# A nanobody interface with an Rrf2 family regulator

## Target and site

The target is an Rrf2 family transcriptional regulator from a Flavobacteriales bacterium.

Target sequence, possibly one domain of the protein: MFSKTCEYAFRATVVVATASAKGGRLTLGDIAEQTAAPTAFTAKVLQDLVRAGILTSRRGPNGGFDLPPKVARTVNLRMIMEAIGDVDMDTACVMGLKECRASEPCPLHHEFIQMKNELARVLDNTYVHGLVDALNNGTTHLKR

Starting nanobody (VHH): EVQLVESGGGLVQAGGSLRLSCVASGITKDTSFMAWYRQPPGNERDWVATILQNVYTFADSVKGRFTVSRDNAKNTLYLQMNSLEPEDTATYYCWDQRHDIWGQGTLVTVSS

Here is the predicted structure of the unmutated complex.
Amino acid sequence: MFSKTCEYAFRATVVVATASAKGGRLTLGDIAEQTAAPTAFTAKVLQDLVRAGILTSRRGPNGGFDLPPKVARTVNLRMIMEAIGDVDMDTACVMGLKECRASEPCPLHHEFIQMKNELARVLDNTYVHGLVDALNNGTTHLKR
Amino acid sequence: EVQLVESGGGLVQAGGSLRLSCVASGITKDTSFMAWYRQPPGNERDWVATILQNVYTFADSVKGRFTVSRDNAKNTLYLQMNSLEPEDTATYYCWDQRHDIWGQGTLVTVSS
Repeated sequence: MFSKTCEYAFRATVVVATASAKGGRLTLGDIAEQTAAPTAFTAKVLQDLVRAGILTSRRGPNGGFDLPPKVARTVNLRMIMEAIGDVDMDTACVMGLKECRASEPCPLHHEFIQMKNELARVLDNTYVHGLVDALNNGTTHLKR
Repeated sequence: EVQLVESGGGLVQAGGSLRLSCVASGITKDTSFMAWYRQPPGNERDWVATILQNVYTFADSVKGRFTVSRDNAKNTLYLQMNSLEPEDTATYYCWDQRHDIWGQGTLVTVSS
């Protein structure tokens, strides 16, 4: 359902936020390694997140990326999706029609509307700080 | 010299409504990530609502009662507060993420 870029943006954000909760910063290389992604792709996603204000970057020998705790408490998954420009995931047609909507439904519209509504609910109600807390408590995992 | 100025606070009875404004001025970068906070008397600032580009989020205590909108032509962020309760009494501040600045605040008092 999510694009590869969006899935990655969620993981990268949480990885950085987890380090920030412990007072740390992560370099581009640290993030690419922890998320098992190419450095160039990681750089592009981090750039989008910094432009939106979700991440902060700092140059220099102690530099890197961080996510201020204030931001972690106020930013949800939909905001991350907006920051990378991937804004129609929960509203896009399952069959790829450009104009699929309730007034002009595709053949699968009614079968998938409840799943799309639940996806929208998750995007709107899942905050970065909640994901960080779940990882720190050992109840969830980003990588197996 | 970016400045944020809040206005629209005042005294209102429980159940009433107010609209707060936050006007941004000066030479600024993008202000697409802004938020409202409030500080009840004798307490810390609490988050109220955030706007990032076209997405809005709200603290649980104000969901369904408060809304946020923005007028980019006027560089103004609004907080519409409905169904006000005495617990909403606080000084309300706007915050701009890009510049990490706060306004001076506007006092809202909700009486029963």

The site is largely helical, with adjoining loops, and takes in target Ala52 to Thr56, much of Lys70 to Ala83, Asn125 and Tyr127. Numbering is sequential along each chain rather than following an antibody scheme. All structures and outcomes described here are computed, and none comes from a binding measurement. Each step is made on, and compared with, the current lead, meaning the best design so far.

## CDR1

The first step is Phe33Val, which replaces a binder ring resting on target Gly53, Val71 and Val75. The change is predicted to be neutral and is not kept. Valine retains the Gly53 contact, loses the two target valines and forms a main-chain hydrogen bond with target Ala52. Other contacts rearrange, including a new hydrogen bond from binder Thr50 to target Thr74, and may offset the lost packing.

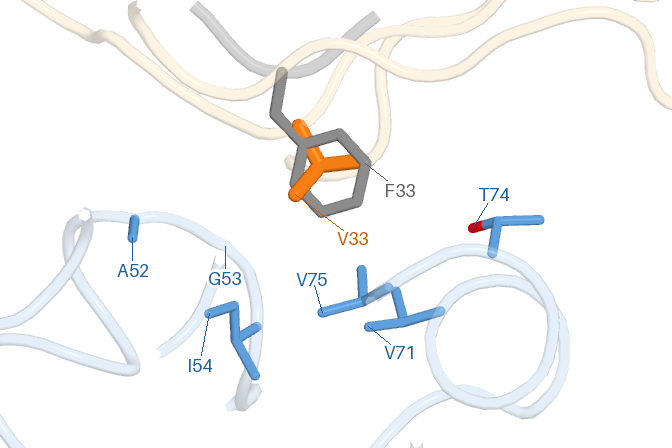
Phe33Val, with the old side chain in gray, the new one in orange, and target residues including Ala52, Gly53, Val71 and Val75 in blue. Each close-up shows one of several predicted models, with close polar atoms joined by dashes; the description keeps to bonds found in a majority of the models.

Thr31Lys alters a binder residue with no persistent target contact. Predicted binding is stronger, and this variant becomes the current lead. The lysine also makes no lasting contact, but binder Asp100 gains a salt bridge to target Lys70 and binder Leu52 reaches target Ala52, while binder Trp47 leaves target Tyr127. The benefit may therefore be indirect, through a small adjustment of the loops or the docking angle.

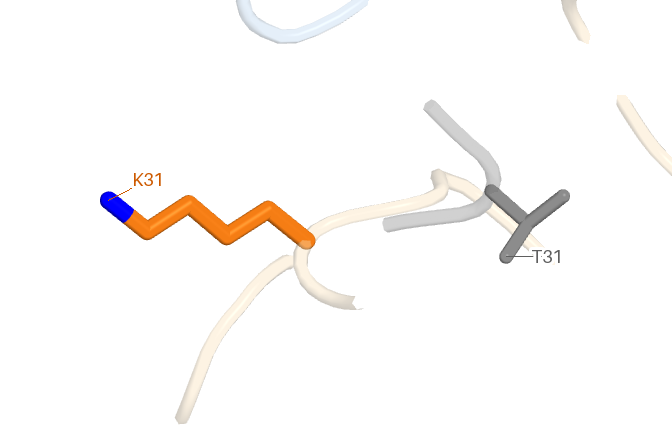
Thr31Lys, with the old binder superposed on the new pose and no target residue near enough to draw.

## CDR2 and CDR3 around target Glu82 and Lys70

In Gln53Lys/Arg98Ala, the binder's glutamine lies against target Glu82. Its arginine, hydrogen-bonded to the backbone of target Arg51 in the starting design, has no stable partner in the current lead. The pair is expected to enhance affinity, and both changes are carried forward. Lys53 stays against Glu82, Ala98 remains unengaged, and a backbone hydrogen bond between binder Asn54 and target Glu82 disappears. A positive charge beside the glutamate is a plausible advantage, although no salt bridge appears and neither change can be credited alone.

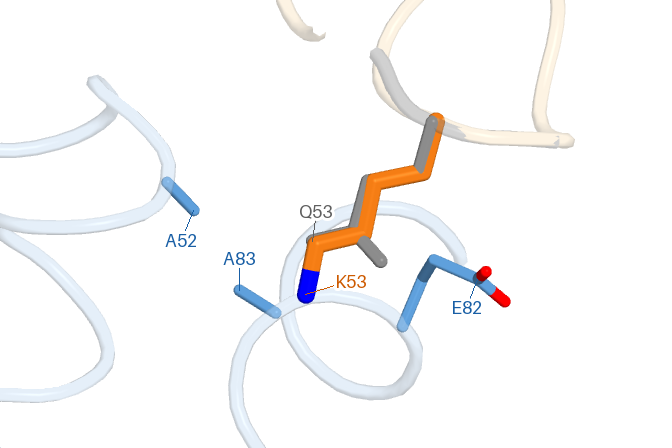
Gln53Lys with target Ala52, Glu82 and Ala83.

Trp95Thr exchanges a CDR3 tryptophan that lies against target Lys70. It is computed to be unfavorable, so the tryptophan stays. Thr95 has no sustained contact with the target, and binder Thr57 trades its contacts with target Thr74 and Asn76 for a hydrogen bond to Tyr127. The broad indole probably gives the lysine's aliphatic chain a surface that threonine is too short to supply.

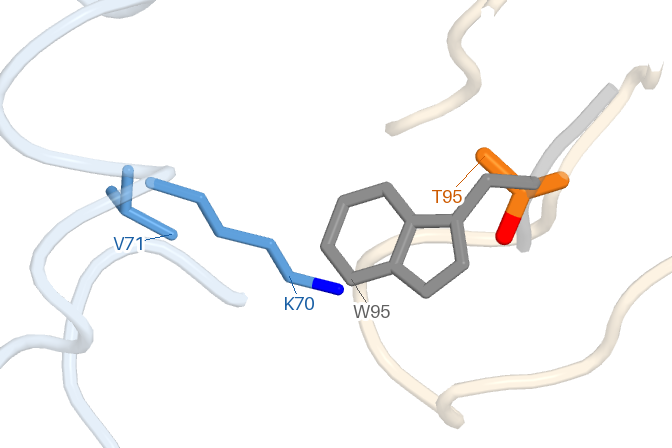
Trp95Thr beside target Lys70 and Val71.

## CDR2 around target Met79

Leu52His/Phe58Leu changes two CDR2 residues. Binder Leu52 sits against target Ala52, Ile54 and Met79, whereas Phe58 only grazes target Tyr127. Predicted binding is much weaker, and the pair is discarded. The nanobody can no longer be placed reliably, so new contacts cannot be assigned. A polar imidazole in a nonpolar patch is the likelier cause, but a contribution from position 58 cannot be excluded.

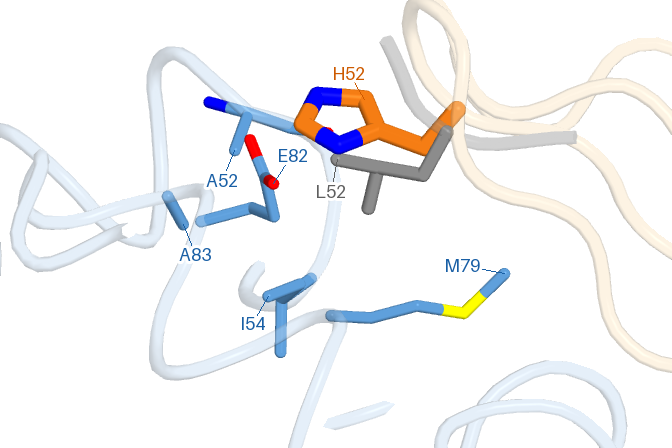
Leu52His among target Ala52, Ile54, Met79, Glu82 and Ala83.

The next step is Tyr56Asn/Thr57Asp. Binder Tyr56 brushes target Met79, while Thr57 hydrogen-bonds to the backbone of target Thr74 and nestles against Asn76, Met79 and Tyr127. The combination is predicted to be strongly deleterious and is not adopted. Asn56 makes no regular contact and Asp57 holds only a hydrogen bond to Tyr127, although binder Asn54 regains its backbone bond with target Glu82. Placing a carboxylate in this partly nonpolar setting may carry a desolvation cost, but the two changes are not separated here.

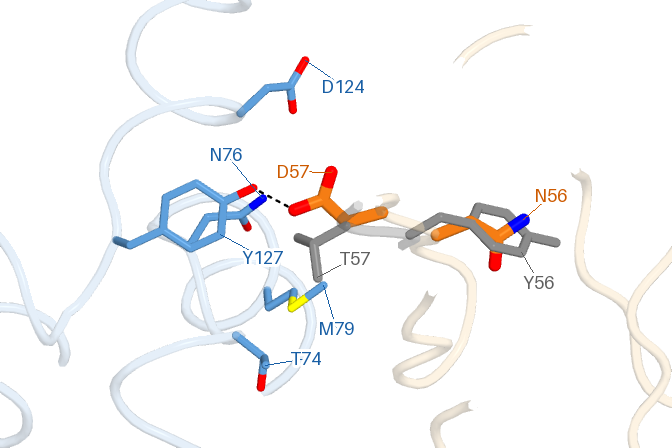
Tyr56Asn/Thr57Asp with target Thr74, Asn76, Met79, Asp124 and Tyr127.

Tyr56Thr replaces the same binder tyrosine, at the edge of target Met79, on its own. The change is computed to be favorable and joins the current lead. Threonine touches Met79 just as lightly and the other contacts hold, so the contacts do not explain the gain. The aromatic ring is evidently dispensable in the modelled complex.

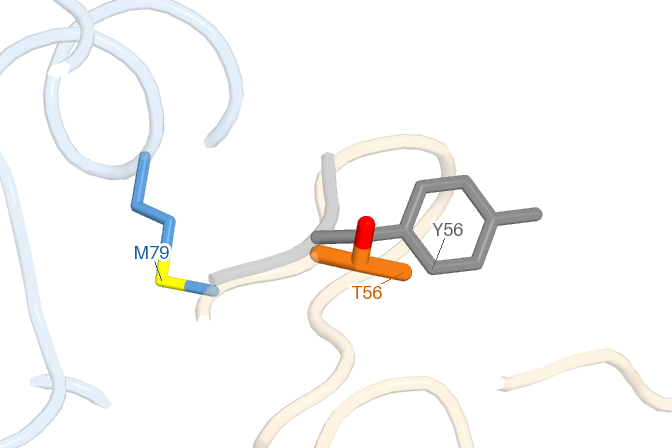
Tyr56Thr next to target Met79.

## CDR1 and CDR3 at the target Gly53 loop

Lys29Ser/Gln97Val pairs a change at a CDR1 lysine that has no stable target partner with one at a CDR3 glutamine that rests on target Gly53 and hydrogen-bonds to its backbone. Together they are expected to reduce affinity greatly, and neither is retained. Ser29 is likewise unengaged, and Val97 only skims target Val71. Binder Asn54 loses its hydrogen bond to target Glu82, while binder Trp47 picks up target Tyr127. Valine lacks both the reach and the amide of glutamine, which may account for the result, though the CDR1 change could also matter.

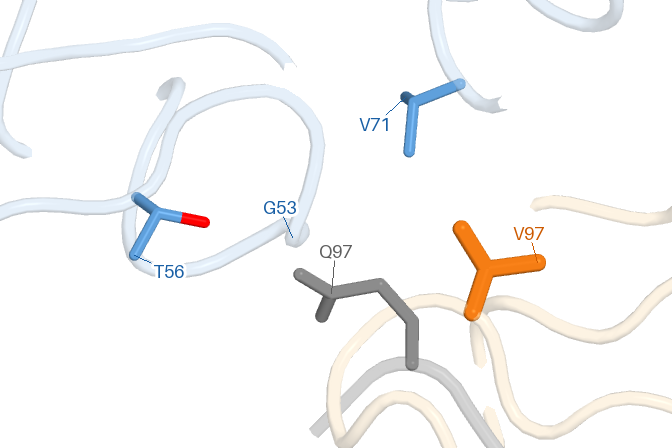
Gln97Val with target Gly53, Thr56 and Val71.

## Polar contacts from target Lys70 to Glu82

Thr57Ile alters the binder threonine that bonds to the target Thr74 backbone and fits against Asn76, Met79 and Tyr127. Predicted binding is far weaker, and the current lead is unchanged. No dependable arrangement of the complex emerges. Isoleucine keeps the β-branch but is larger and has no hydroxyl, so it may crowd the site and cover a polar backbone group without satisfying it.

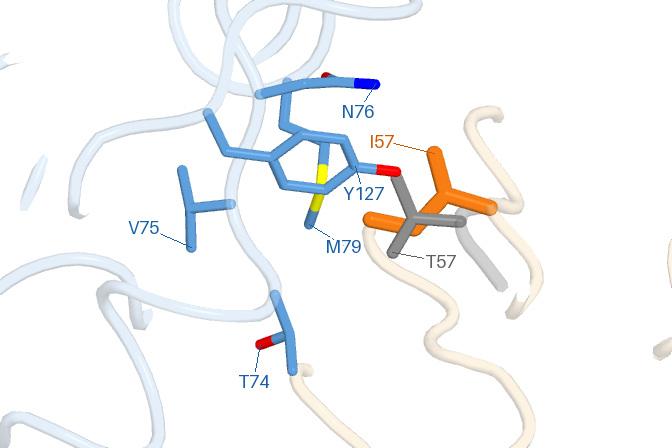
Thr57Ile among target Thr74, Val75, Asn76, Met79 and Tyr127.

Asn54Ser/Asp100Asn involves two polar contacts, the hydrogen bond from binder Asn54 to target Glu82 and the salt bridge from binder Asp100 to target Lys70. Affinity is expected to stay about the same, and the pair is not carried forward. Ser54 preserves the hydrogen bond, whereas Asn100 lets go of the target. The salt bridge thus seems to add little, as is common for ion pairs that compete with water, unless the serine compensates for its loss.

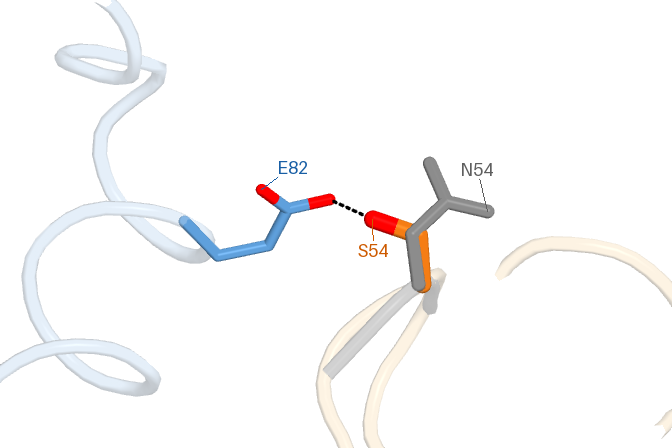
Asn54Ser beside target Glu82.

In Ser32Ala/Thr57Gly, the binder's serine lightly touches target Ala52, and its threonine engages target Thr74, Asn76, Met79 and Tyr127. This step is computed to be neutral and leaves the current lead in place. Ala32 has no lasting contact, and Gly57 loses the Thr74 bond and only grazes the other three residues. Nearby, binder Phe58 gains a backbone hydrogen bond with target Tyr127, binder Trp47 meets the same tyrosine, and binder Asp46 forms a salt bridge with target Arg73. Some contacts with target Ile54 and Glu82 lapse. Glycine may let the nanobody settle differently, exchanging one set of interactions for another.

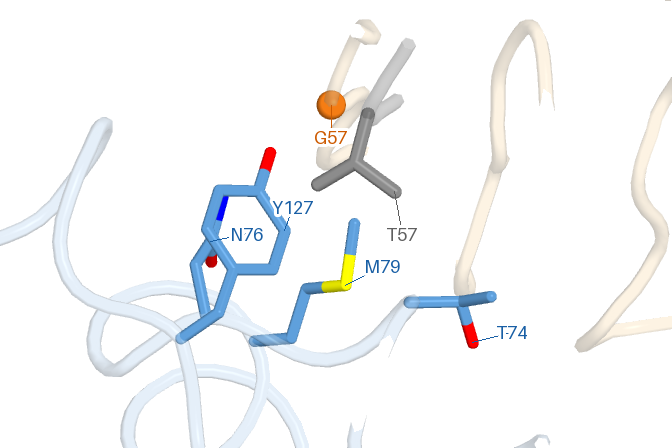
Thr57Gly with target Thr74, Asn76, Met79 and Tyr127.

## CDR1 between target Gly53 and Val71

Phe33His substitutes the binder ring that now contacts target Gly53, Ile54, Val71 and Val75. Predicted binding is essentially unchanged, and phenylalanine is retained. Histidine stays against Val71 and hydrogen-bonds to the Gly53 backbone, while binder Gln97 loses its own bond to that backbone. Swapping one hydrogen-bonding partner for another plausibly yields little net change.

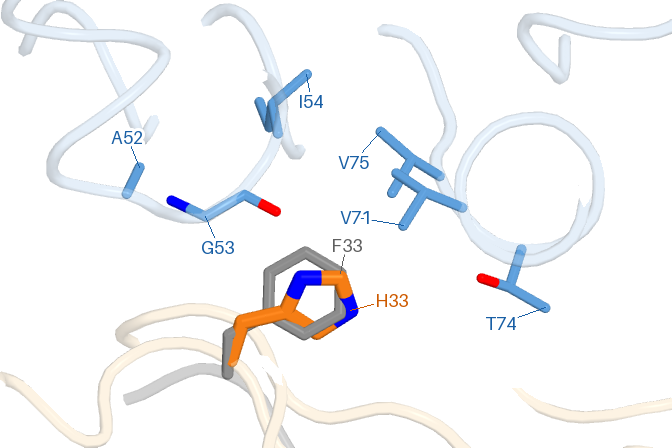
Phe33His with target residues including Gly53, Ile54, Val71 and Val75.

Phe33Val is then applied to the current lead, removing the same ring from those four target residues. It is predicted to be neutral in this background too and is set aside. Val33 again makes a main-chain hydrogen bond with target Ala52. Binder Leu52 shifts from target Ile54 to Ala83, and the contacts of binder Asn54 with target Glu82 and of binder Thr57 with target Met79 are lost. Position 33 appears able to trade side-chain packing for a bond to the target backbone.

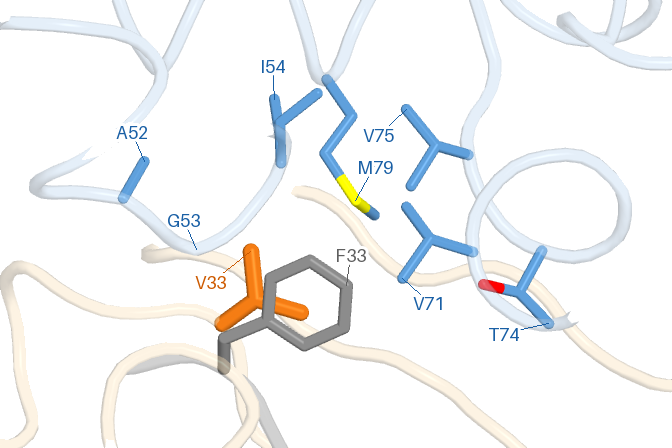
Phe33Val with target residues including Ala52, Gly53, Ile54, Val71 and Met79.

## CDR2 between target Thr74 and Met79

Thr50Tyr replaces a binder threonine that abuts target Met79. The change is computed to be highly unfavorable and is rejected. The position of the nanobody becomes too uncertain for contacts to be read. The simplest interpretation is that a phenol ring does not fit the space that threonine occupies against the methionine.

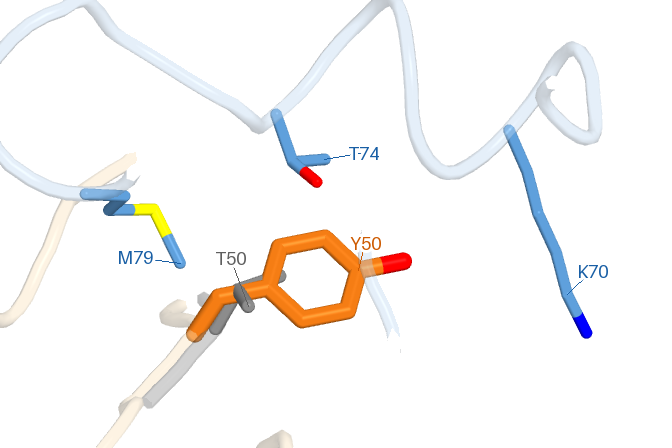
Thr50Tyr with target Lys70, Thr74 and Met79.

Thr57Gly, made alone, removes the binder side chain from its place among target Thr74, Asn76, Met79 and Tyr127. No appreciable change in affinity is expected, and the threonine stays. Glycine again makes only glancing contacts, while binder Trp47 and Phe58 engage target Tyr127 and binder Tyr37 meets target Lys70. The hydrogen bonds from binder Asn54 and Gln97 to the target are lost. Because the Thr74 bond can be given up, the isoleucine and aspartate results more likely reflect added bulk or charge than the loss of that bond alone.

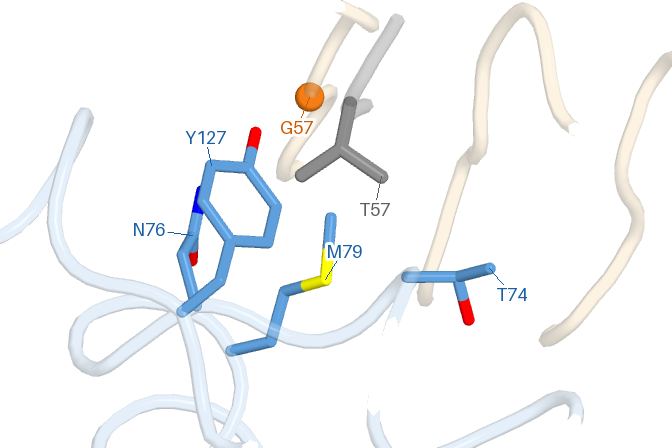
Thr57Gly as a single change, with target Thr74, Asn76, Met79 and Tyr127.

## The whole interface

The best design overall carries Thr31Lys/Gln53Lys/Tyr56Thr/Arg98Ala.

Its sequence: EVQLVESGGGLVQAGGSLRLSCVASGITKDKSFMAWYRQPPGNERDWVATILKNVTTFADSVKGRFTVSRDNAKNTLYLQMNSLEPEDTATYYCWDQAHDIWGQGTLVTVSS

Its predicted binding is much stronger than that of the starting nanobody, and its interface is modelled with moderate confidence. Of the four new residues, only Lys53 makes substantial contact with the target, which suggests that the gains arise at the margins of a largely preserved interface.

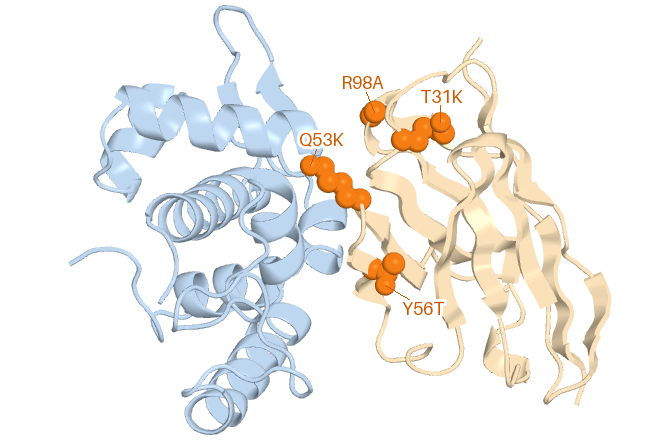
The final complex, with the target in pale blue, the binder in pale orange and side chains that differ from the start as orange spheres.

The predictions favor a binder that covers target Met79 with compact, uncharged CDR2 side chains, here Thr50, Leu52, Val55 and Thr57. Beside target Glu82, they support asparagine or serine at binder position 54 and a lysine at 53, the latter assessed only together with Arg98Ala. In CDR3 they favor the broad ring of Trp95 against target Lys70 and, less certainly, the long polar Gln97 at target Gly53. Binder Lys31 and Thr56 are preferred to the original residues despite little direct contact. Binder position 33 accepts phenylalanine, histidine or valine, position 57 accepts glycine, and the Asp100 salt bridge appears optional.

The changes to avoid in the binder are added bulk at positions 50 and 57 and a small side chain at 95. On the evidence of paired changes only, the predictions also argue against a polar ring at 52, a negative charge at 57 and a short nonpolar residue at 97.